The binder, an antibody Fv, covers a patch of strand and loop on a bacterial HicA-family addiction module toxin, where hydrophobic side chains lie beside lysines. Every structure and every change in binding described here is a computational estimate, not a measurement.

Target: MPNIPIVRAEKLVKVLKKNGFIHFRSKGSHQIFVNKAKKITVSVPVHKGRDLGKGITLAILKDAEISLDKFLKDI

Starting design: VH: EVQLVESGGGLVQPGGSLRLSCAASGFTLSNFEMHWVRQAPGKGLEWVASIYTGRGRTYYADSVKGRFTISADTSKNTAYLQMNSLRAEDTAVYYCARNFNFAFDYWGQGTLVTVSS VL: DIQMTQSPSSLSASVGDRVTITCRASQRVDEIYFEAWYQQKPGKAPKLLIYSATDLASGVPSRFSGSRSGTDFTLTISSLQPEDFATYYCQQDSFYPPSTFGQGTKVEIK

Predicted structure:
Amino acid sequence: MPNIPIVRAEKLVKVLKKNGFIHFRSKGSHQIFVNKAKKITVSVPVHKGRDLGKGITLAILKDAEISLDKFLKDI
Amino acid sequence: EVQLVESGGGLVQPGGSLRLSCAASGFTLSNFEMHWVRQAPGKGLEWVASIYTGRGRTYYADSVKGRFTISADTSKNTAYLQMNSLRAEDTAVYYCARNFNFAFDYWGQGTLVTVSS
Amino acid sequence: DIQMTQSPSSLSASVGDRVTITCRASQRVDEIYFEAWYQQKPGKAPKLLIYSATDLASGVPSRFSGSRSGTDFTLTISSLQPEDFATYYCQQDSFYPPSTFGQGTKVEIK
Repeated sequence: MPNIPIVRAEKLVKVLKKNGFIHFRSKGSHQIFVNKAKKITVSVPVHKGRDLGKGITLAILKDAEISLDKFLKDI
Repeated sequence: EVQLVESGGGLVQPGGSLRLSCAASGFTLSNFEMHWVRQAPGKGLEWVASIYTGRGRTYYADSVKGRFTISADTSKNTAYLQMNSLRAEDTAVYYCARNFNFAFDYWGQGTLVTVSS
Repeated sequence: DIQMTQSPSSLSASVGDRVTITCRASQRVDEIYFEAWYQQKPGKAPKLLIYSATDLASGVPSRFSGSRSGTDFTLTISSLQPEDFATYYCQQDSFYPPSTFGQGTKVEIK
């Protein structure tokens, strides 16, 4: 498993926005983001005061087609 | 700075042809969806054609299908609209526009096409 | 195809008035789409004002705002200025064409 920093959902959301994703809607504890050029929809669990797990963070980055290098540059 | 500059408009007889160009600067054309939108005199905006540069897919309004062809030359950073079998109802100002994330964020100044005997 | 029904087709207003323009999208089940607003002055290209229904485009004055309730979208100009007399268009865009425009609303001086 790649070694990445532990982040809050808000940080991952900022990275998504830097990579062309825009907020579509909230559904429960999840925020839905879309990227038109990539034709991708991703869902980010947002729990106030909690970090995202590394596994979930890596899964969302993979689904968003954002490389680890790009993630680390954008945080 | 992002700019789009249309050219190639003019007066043409019905049944004739024109090729419009949309020269892009300040961004790489191949990274964006490009659109042609027209506006007949005194009328609203009508989407005409799109090119999705990532896969080269093209889409057309029903009113122009089979007569118009949208294309792009990424080496020249330019999109094109080939218009064949032109009709009087094709008379309009033609704009090219860049799509970024579900909005047309930059437009050219437009080029007038007049189809008349 | 999502249709955008815009109203009114025209309105007359004075400088300083609060102006609202509405647009309704014909809804498709499970379709992801976004709504935008454009301003167009005579002889000029349209200019993006609002994207994603509520977000102000760069350089657009804060007197412009957008809102959404379901499939109903509203553009508001809180205090109309002389440079705001123009035609306004709503637009929807989705993953798939066509992208469609409302019919336009001409805002004229009273």

Numbering is sequential along each chain. Binder residues are marked HC (heavy) or LC (light), and unmarked residues are the target's. The starting design, the first lead, covers Ile22, Phe24 and Val34, while HC Glu33 and LC Asp93 form salt bridges with Lys36.

The first round examines HC N101L with LC S94G/P97S. HC Asn101 in CDR-H3 rests on Ile22. In CDR-L3, LC Ser94 hydrogen-bonds to Lys36 through backbone, and LC Pro97 has no lasting contact. Predicted binding is diminished. No reliable pose emerges, so the new contacts are unknown.

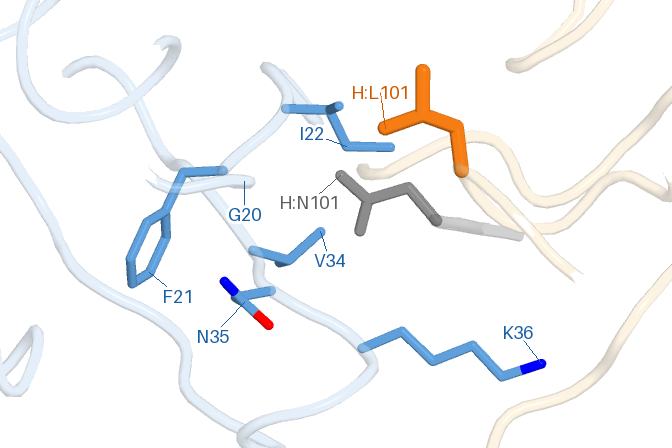
HC N101L overlaid on the starting pose near Ile22 and Val34, with the old side chain gray, the new one orange and target residues blue. Here and below, any dashes link polar atoms that lie close in one sampled model; the description keeps to bonds found in a majority of the models.

HC N101L with LC S94G changes the same Ile22 and Lys36 contacts but keeps the proline. This variant is expected to lose affinity. Its pose is also uncertain, and the loss evidently does not require LC P97S.

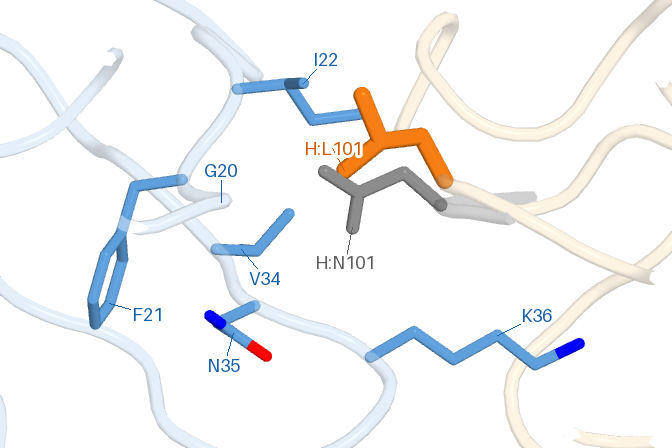
HC N101L overlaid on the starting pose near Ile22 and Lys36.

HC N101T with LC I32G/S94Y alters those two positions and CDR-L1, where LC Ile32 lies against Phe24 and Val34. Following these mutations, the modelled complex is less stable. There is no dependable pose, but glycine plausibly leaves hydrophobic surface uncovered.

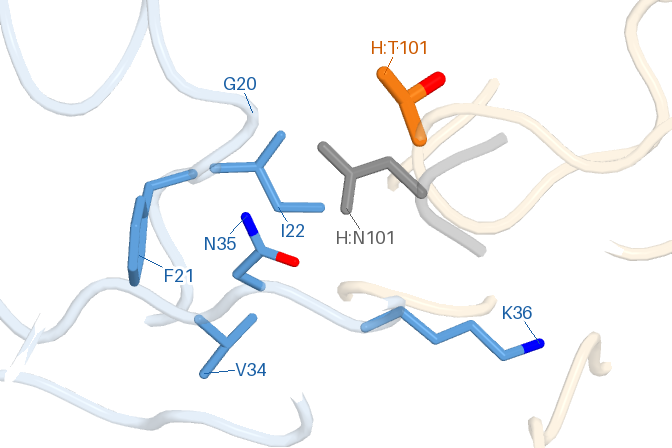
HC N101T overlaid on the starting pose near Ile22 and Val34.

LC I32F/Y96W enlarges both LC Ile32, on Phe24 and Val34, and LC Tyr96, which grazes Lys39. The prediction is probably a worse binder. Larger rings may not fit, though no trustworthy pose shows this.

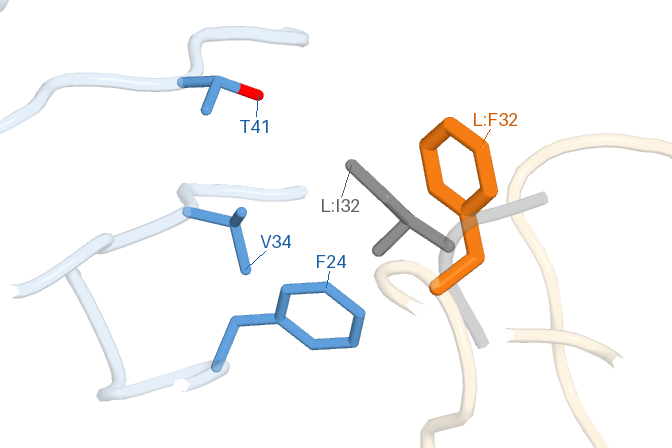
LC I32F overlaid on the starting pose near Phe24, Val34 and Thr41.

HC F102N with LC F34W replaces two central rings. Both touch Ile22 and Val34, with HC Phe102 also reaching Lys36 and LC Phe34 reaching Phe24. Predicted engagement fades, and the pose is unresolved. Asparagine may be too polar here, or tryptophan too bulky.

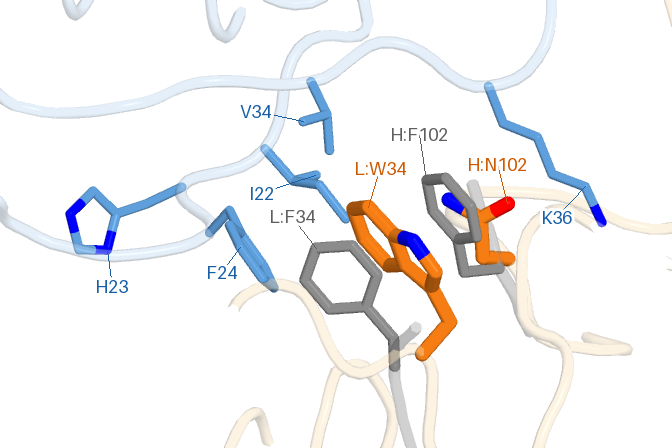
LC F34W and HC F102N overlaid on the starting pose near Ile22, Phe24 and Val34.

Next comes LC S94G/P97S, at the serine bonded to Lys36 and the proline with no steady contact. The result is a tighter predicted binder and becomes the current lead. LC Gly94 only brushes Lys36, LC Ser97 makes no steady contact, and HC Asn99 loosens from Lys36. The gains appear in CDR-H2: HC Tyr52 meets Ala37, HC Arg57 hydrogen-bonds to that residue's backbone, and HC Arg55 pairs with Glu65. A more flexible CDR-L3 may let the Fv settle differently. The first round differs only by HC N101L, so leucine is unfavorable in that setting.

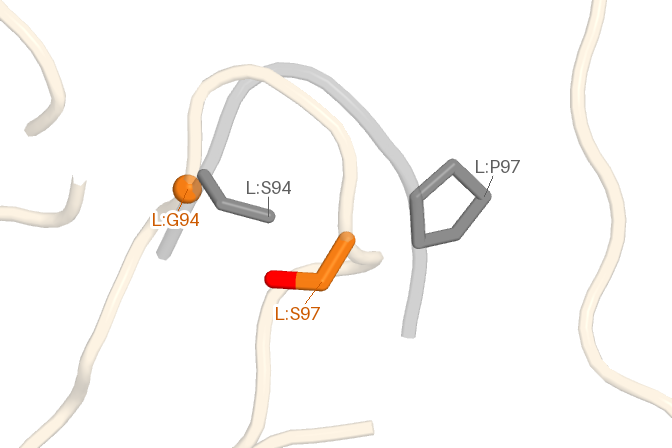
LC S94G/P97S, with no target residue close enough to be drawn.

HC N101L with LC Y96D changes the asparagine on Ile22 and the tyrosine that now leans on Lys39. Predicted binding is greatly diminished. Aspartate could in principle pair with lysine, but no credible pose shows what either new residue does.

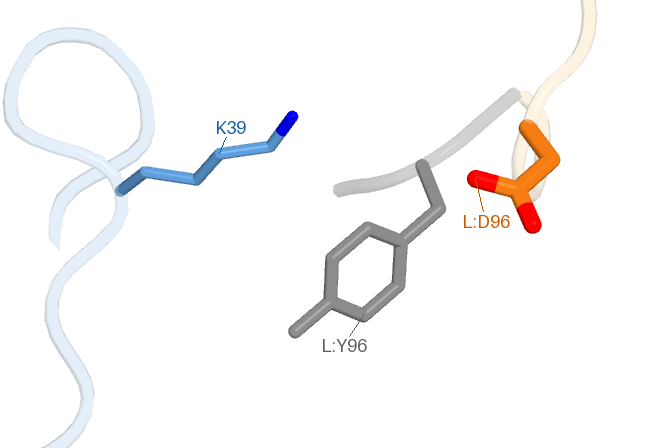
LC Y96D overlaid on the lead's pose near Lys39.

HC F100H with LC I32M/Y33M replaces HC Phe100, lightly touching Gly20, LC Ile32, on Phe24 and Val34, and LC Tyr33, skimming Phe24. The variant is expected to lose affinity, and its placement is uncertain. Like glycine and phenylalanine, methionine may match this site less well than isoleucine, though none is tested alone.

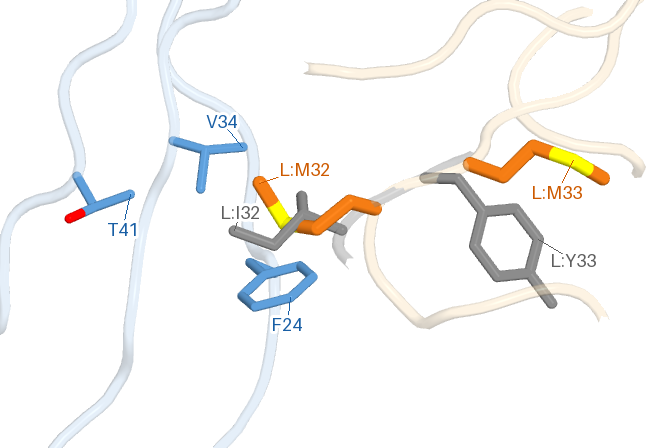
LC I32M/Y33M near Phe24, Val34 and Thr41.

HC N99L with LC Y96D changes an asparagine at the fringe of Lys36 and the tyrosine on Lys39. The modelled complex is then much less stable and has no settled pose. Losing the tyrosine's packing may cost more than the charge returns in this setting.

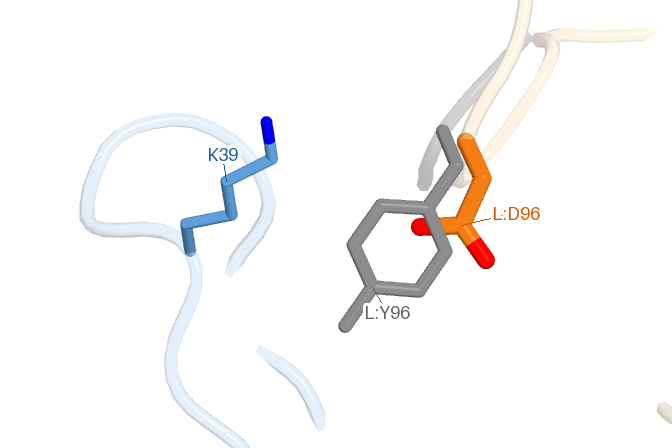
LC Y96D overlaid on the lead's pose beside Lys39.

HC F32Y/N101L with LC Y96D adds a hydroxyl to HC Phe32, a CDR-H1 residue without steady contact, and again changes the residues on Ile22 and Lys39. The prediction is a far worse binder, with no reliable pose. HC F32Y does not rescue the other two mutations.

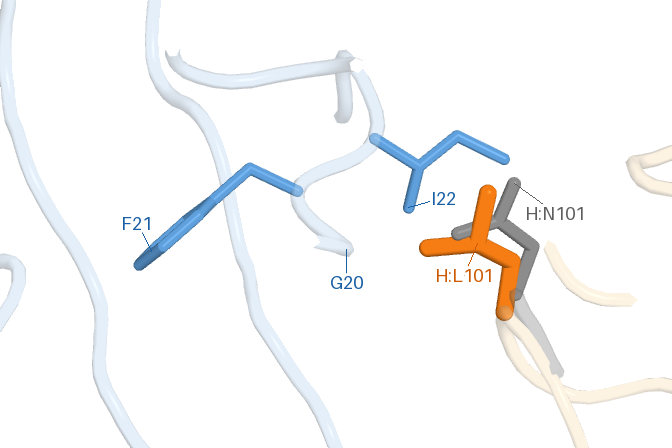
HC N101L overlaid on the lead's pose near Gly20, Phe21 and Ile22.

HC F32Y/N99L/N101L combines that phenylalanine mutation with leucines at the asparagines that graze Lys36 and rest on Ile22. Predicted engagement intensifies, and this becomes the current lead. HC Leu101 spreads across Lys17, Gly20 and Ile22, and LC Gly94 gains a backbone hydrogen bond to Lys36. HC Tyr32 still has no steady contact, and HC Leu99 only skims Lys36. Leucine suits Ile22 and the hydrocarbon stem of Lys17, but given its earlier losses, it probably needs the right neighbors to get there.

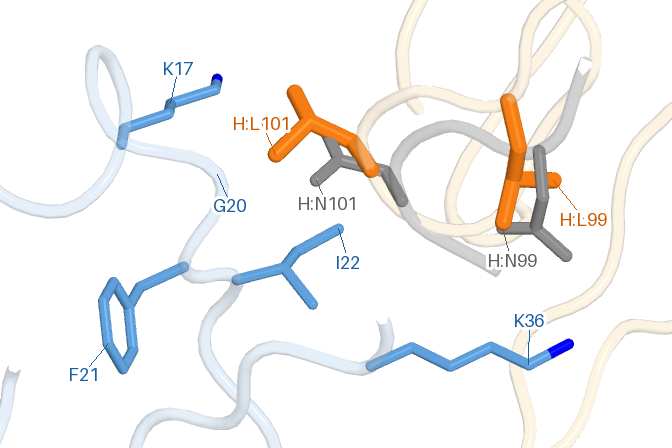
HC N99L/N101L near Lys17, Gly20, Ile22 and Lys36.

Under evaluation next is HC F100Q/L101I with LC F95R. HC Phe100 sits on Gly20, HC Leu101 on Lys17, Gly20 and Ile22, and LC Phe95 on Val34, Lys36, Lys39 and Ile40. The result is a much looser predicted binder, with no clear pose. Arginine between two lysines may be repelled, and both CDR-H3 mutations could disturb packing.

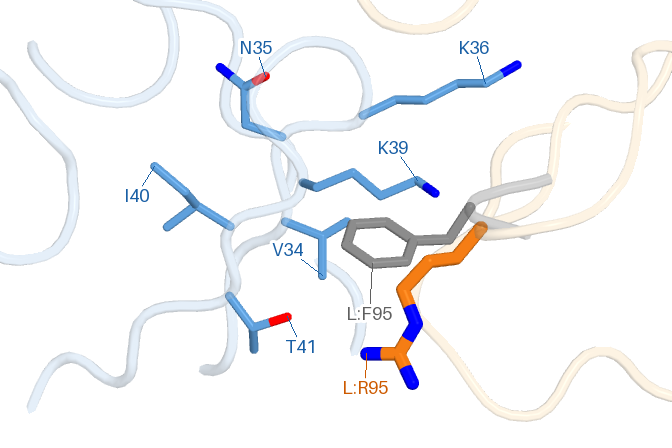
LC F95R overlaid on the lead's pose near Val34, Lys36, Lys39 and Ile40.

LC E31R/F34D reverses the charge of LC Glu31, at the edge of Phe24, and replaces the ring covering Ile22, His23, Phe24 and Val34. Predicted binding is sharply diminished. The pose is undetermined, but burying aspartate against hydrophobic residues is likely to be costly.

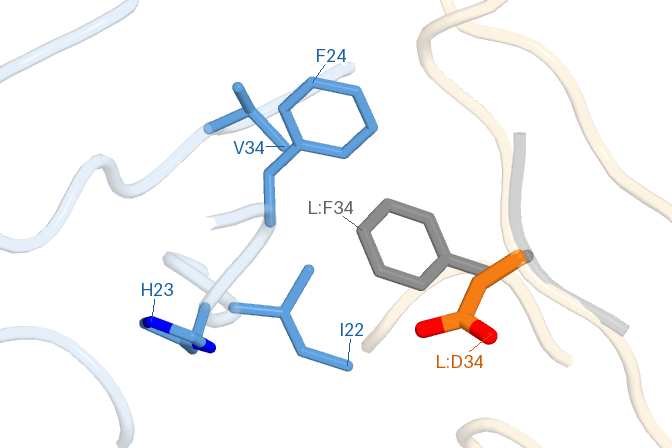
LC F34D overlaid on the lead's pose near Ile22, His23, Phe24 and Val34.

HC Y52H/R57E with LC F34V changes that same ring, the tyrosine on Ala37, and the arginine that bonds to the Ala37 backbone and lies along Lys39. The variant is expected to lose much of its affinity, and no firm pose is found. Glutamate cannot donate arginine's hydrogen bond, and valine may cover too little surface.

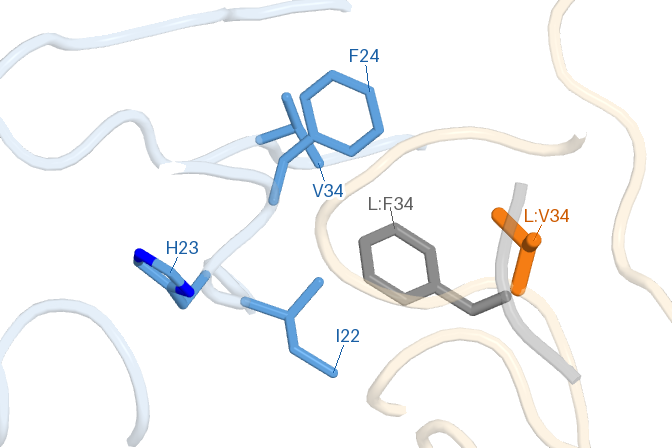
LC F34V overlaid on the lead's pose near Ile22, Phe24 and Val34.

HC F102A with LC F34I shrinks both central rings, which together cover Ile22, His23, Phe24, Val34 and Lys36. The modelled complex becomes far less stable, without a dependable pose. Both replacements are nonpolar, which suggests that size and shape matter as well as hydrophobicity.

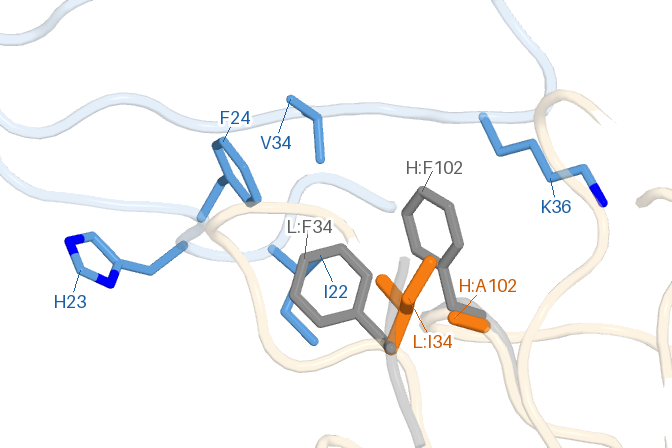
LC F34I and HC F102A overlaid on the lead's pose near Ile22, Val34 and Lys36.

LC F95W/Y96D changes the ring on Val34, Lys36, Lys39 and Ile40, and the tyrosine now just brushing Lys39. The prediction is probably a better binder, and it becomes the current lead. LC Trp95 keeps the old contacts, adds Asn35 and makes a backbone hydrogen bond with Lys39, while LC Asp96 forms a salt bridge with that lysine. The tryptophan, or the heavy-chain mutations now present, may explain why aspartate fits here after its earlier losses. Neither mutation is tested alone.

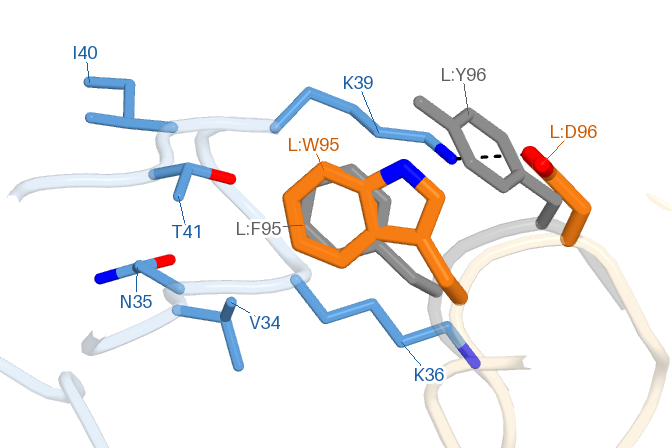
LC F95W/Y96D near Val34, Asn35, Lys36, Lys39 and Ile40.

This last lead is the best design overall. It carries HC F32Y/N99L/N101L and LC S94G/F95W/Y96D/P97S, has a confidently modelled interface, and is predicted to bind far better than the start.

Final design: VH: EVQLVESGGGLVQPGGSLRLSCAASGFTLSNYEMHWVRQAPGKGLEWVASIYTGRGRTYYADSVKGRFTISADTSKNTAYLQMNSLRAEDTAVYYCARLFLFAFDYWGQGTLVTVSS VL: DIQMTQSPSSLSASVGDRVTITCRASQRVDEIYFEAWYQQKPGKAPKLLIYSATDLASGVPSRFSGSRSGTDFTLTISSLQPEDFATYYCQQDGWDSPSTFGQGTKVEIK

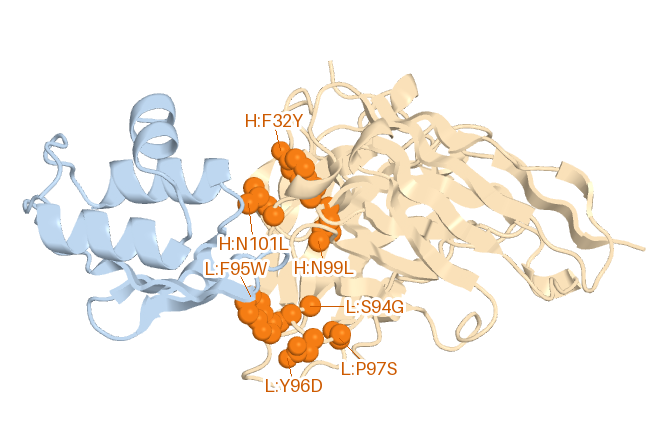
The whole final complex, with the target pale blue, the binder pale orange and side chains that differ from the start as orange spheres.

The predictions favor broad hydrophobic cover over Ile22, Phe24 and Val34, supplied by phenylalanines at HC 102 and LC 34 and isoleucine at LC 32. HC Phe100 and HC Leu101 extend that cover toward Gly20 and Lys17, and a large aromatic at LC 95 reaches Ile40. Around this core they favor acids facing the lysines: HC Glu33 and LC Asp93 for Lys36, and LC Asp96 for Lys39. CDR-H2 contributes tyrosine on Ala37 and arginines for the nearby backbone and Glu65, alongside the glycine and serine pair at LC 94 and 97.

They disfavor variants that shrink, enlarge or add polarity to the residues over the hydrophobic core, or that put positive charge between Lys36 and Lys39, although these mutations are only seen in combination. HC Leu101 and LC Asp96 each appear in both predicted gains and losses, so they are best carried with the neighbors they have in the final design.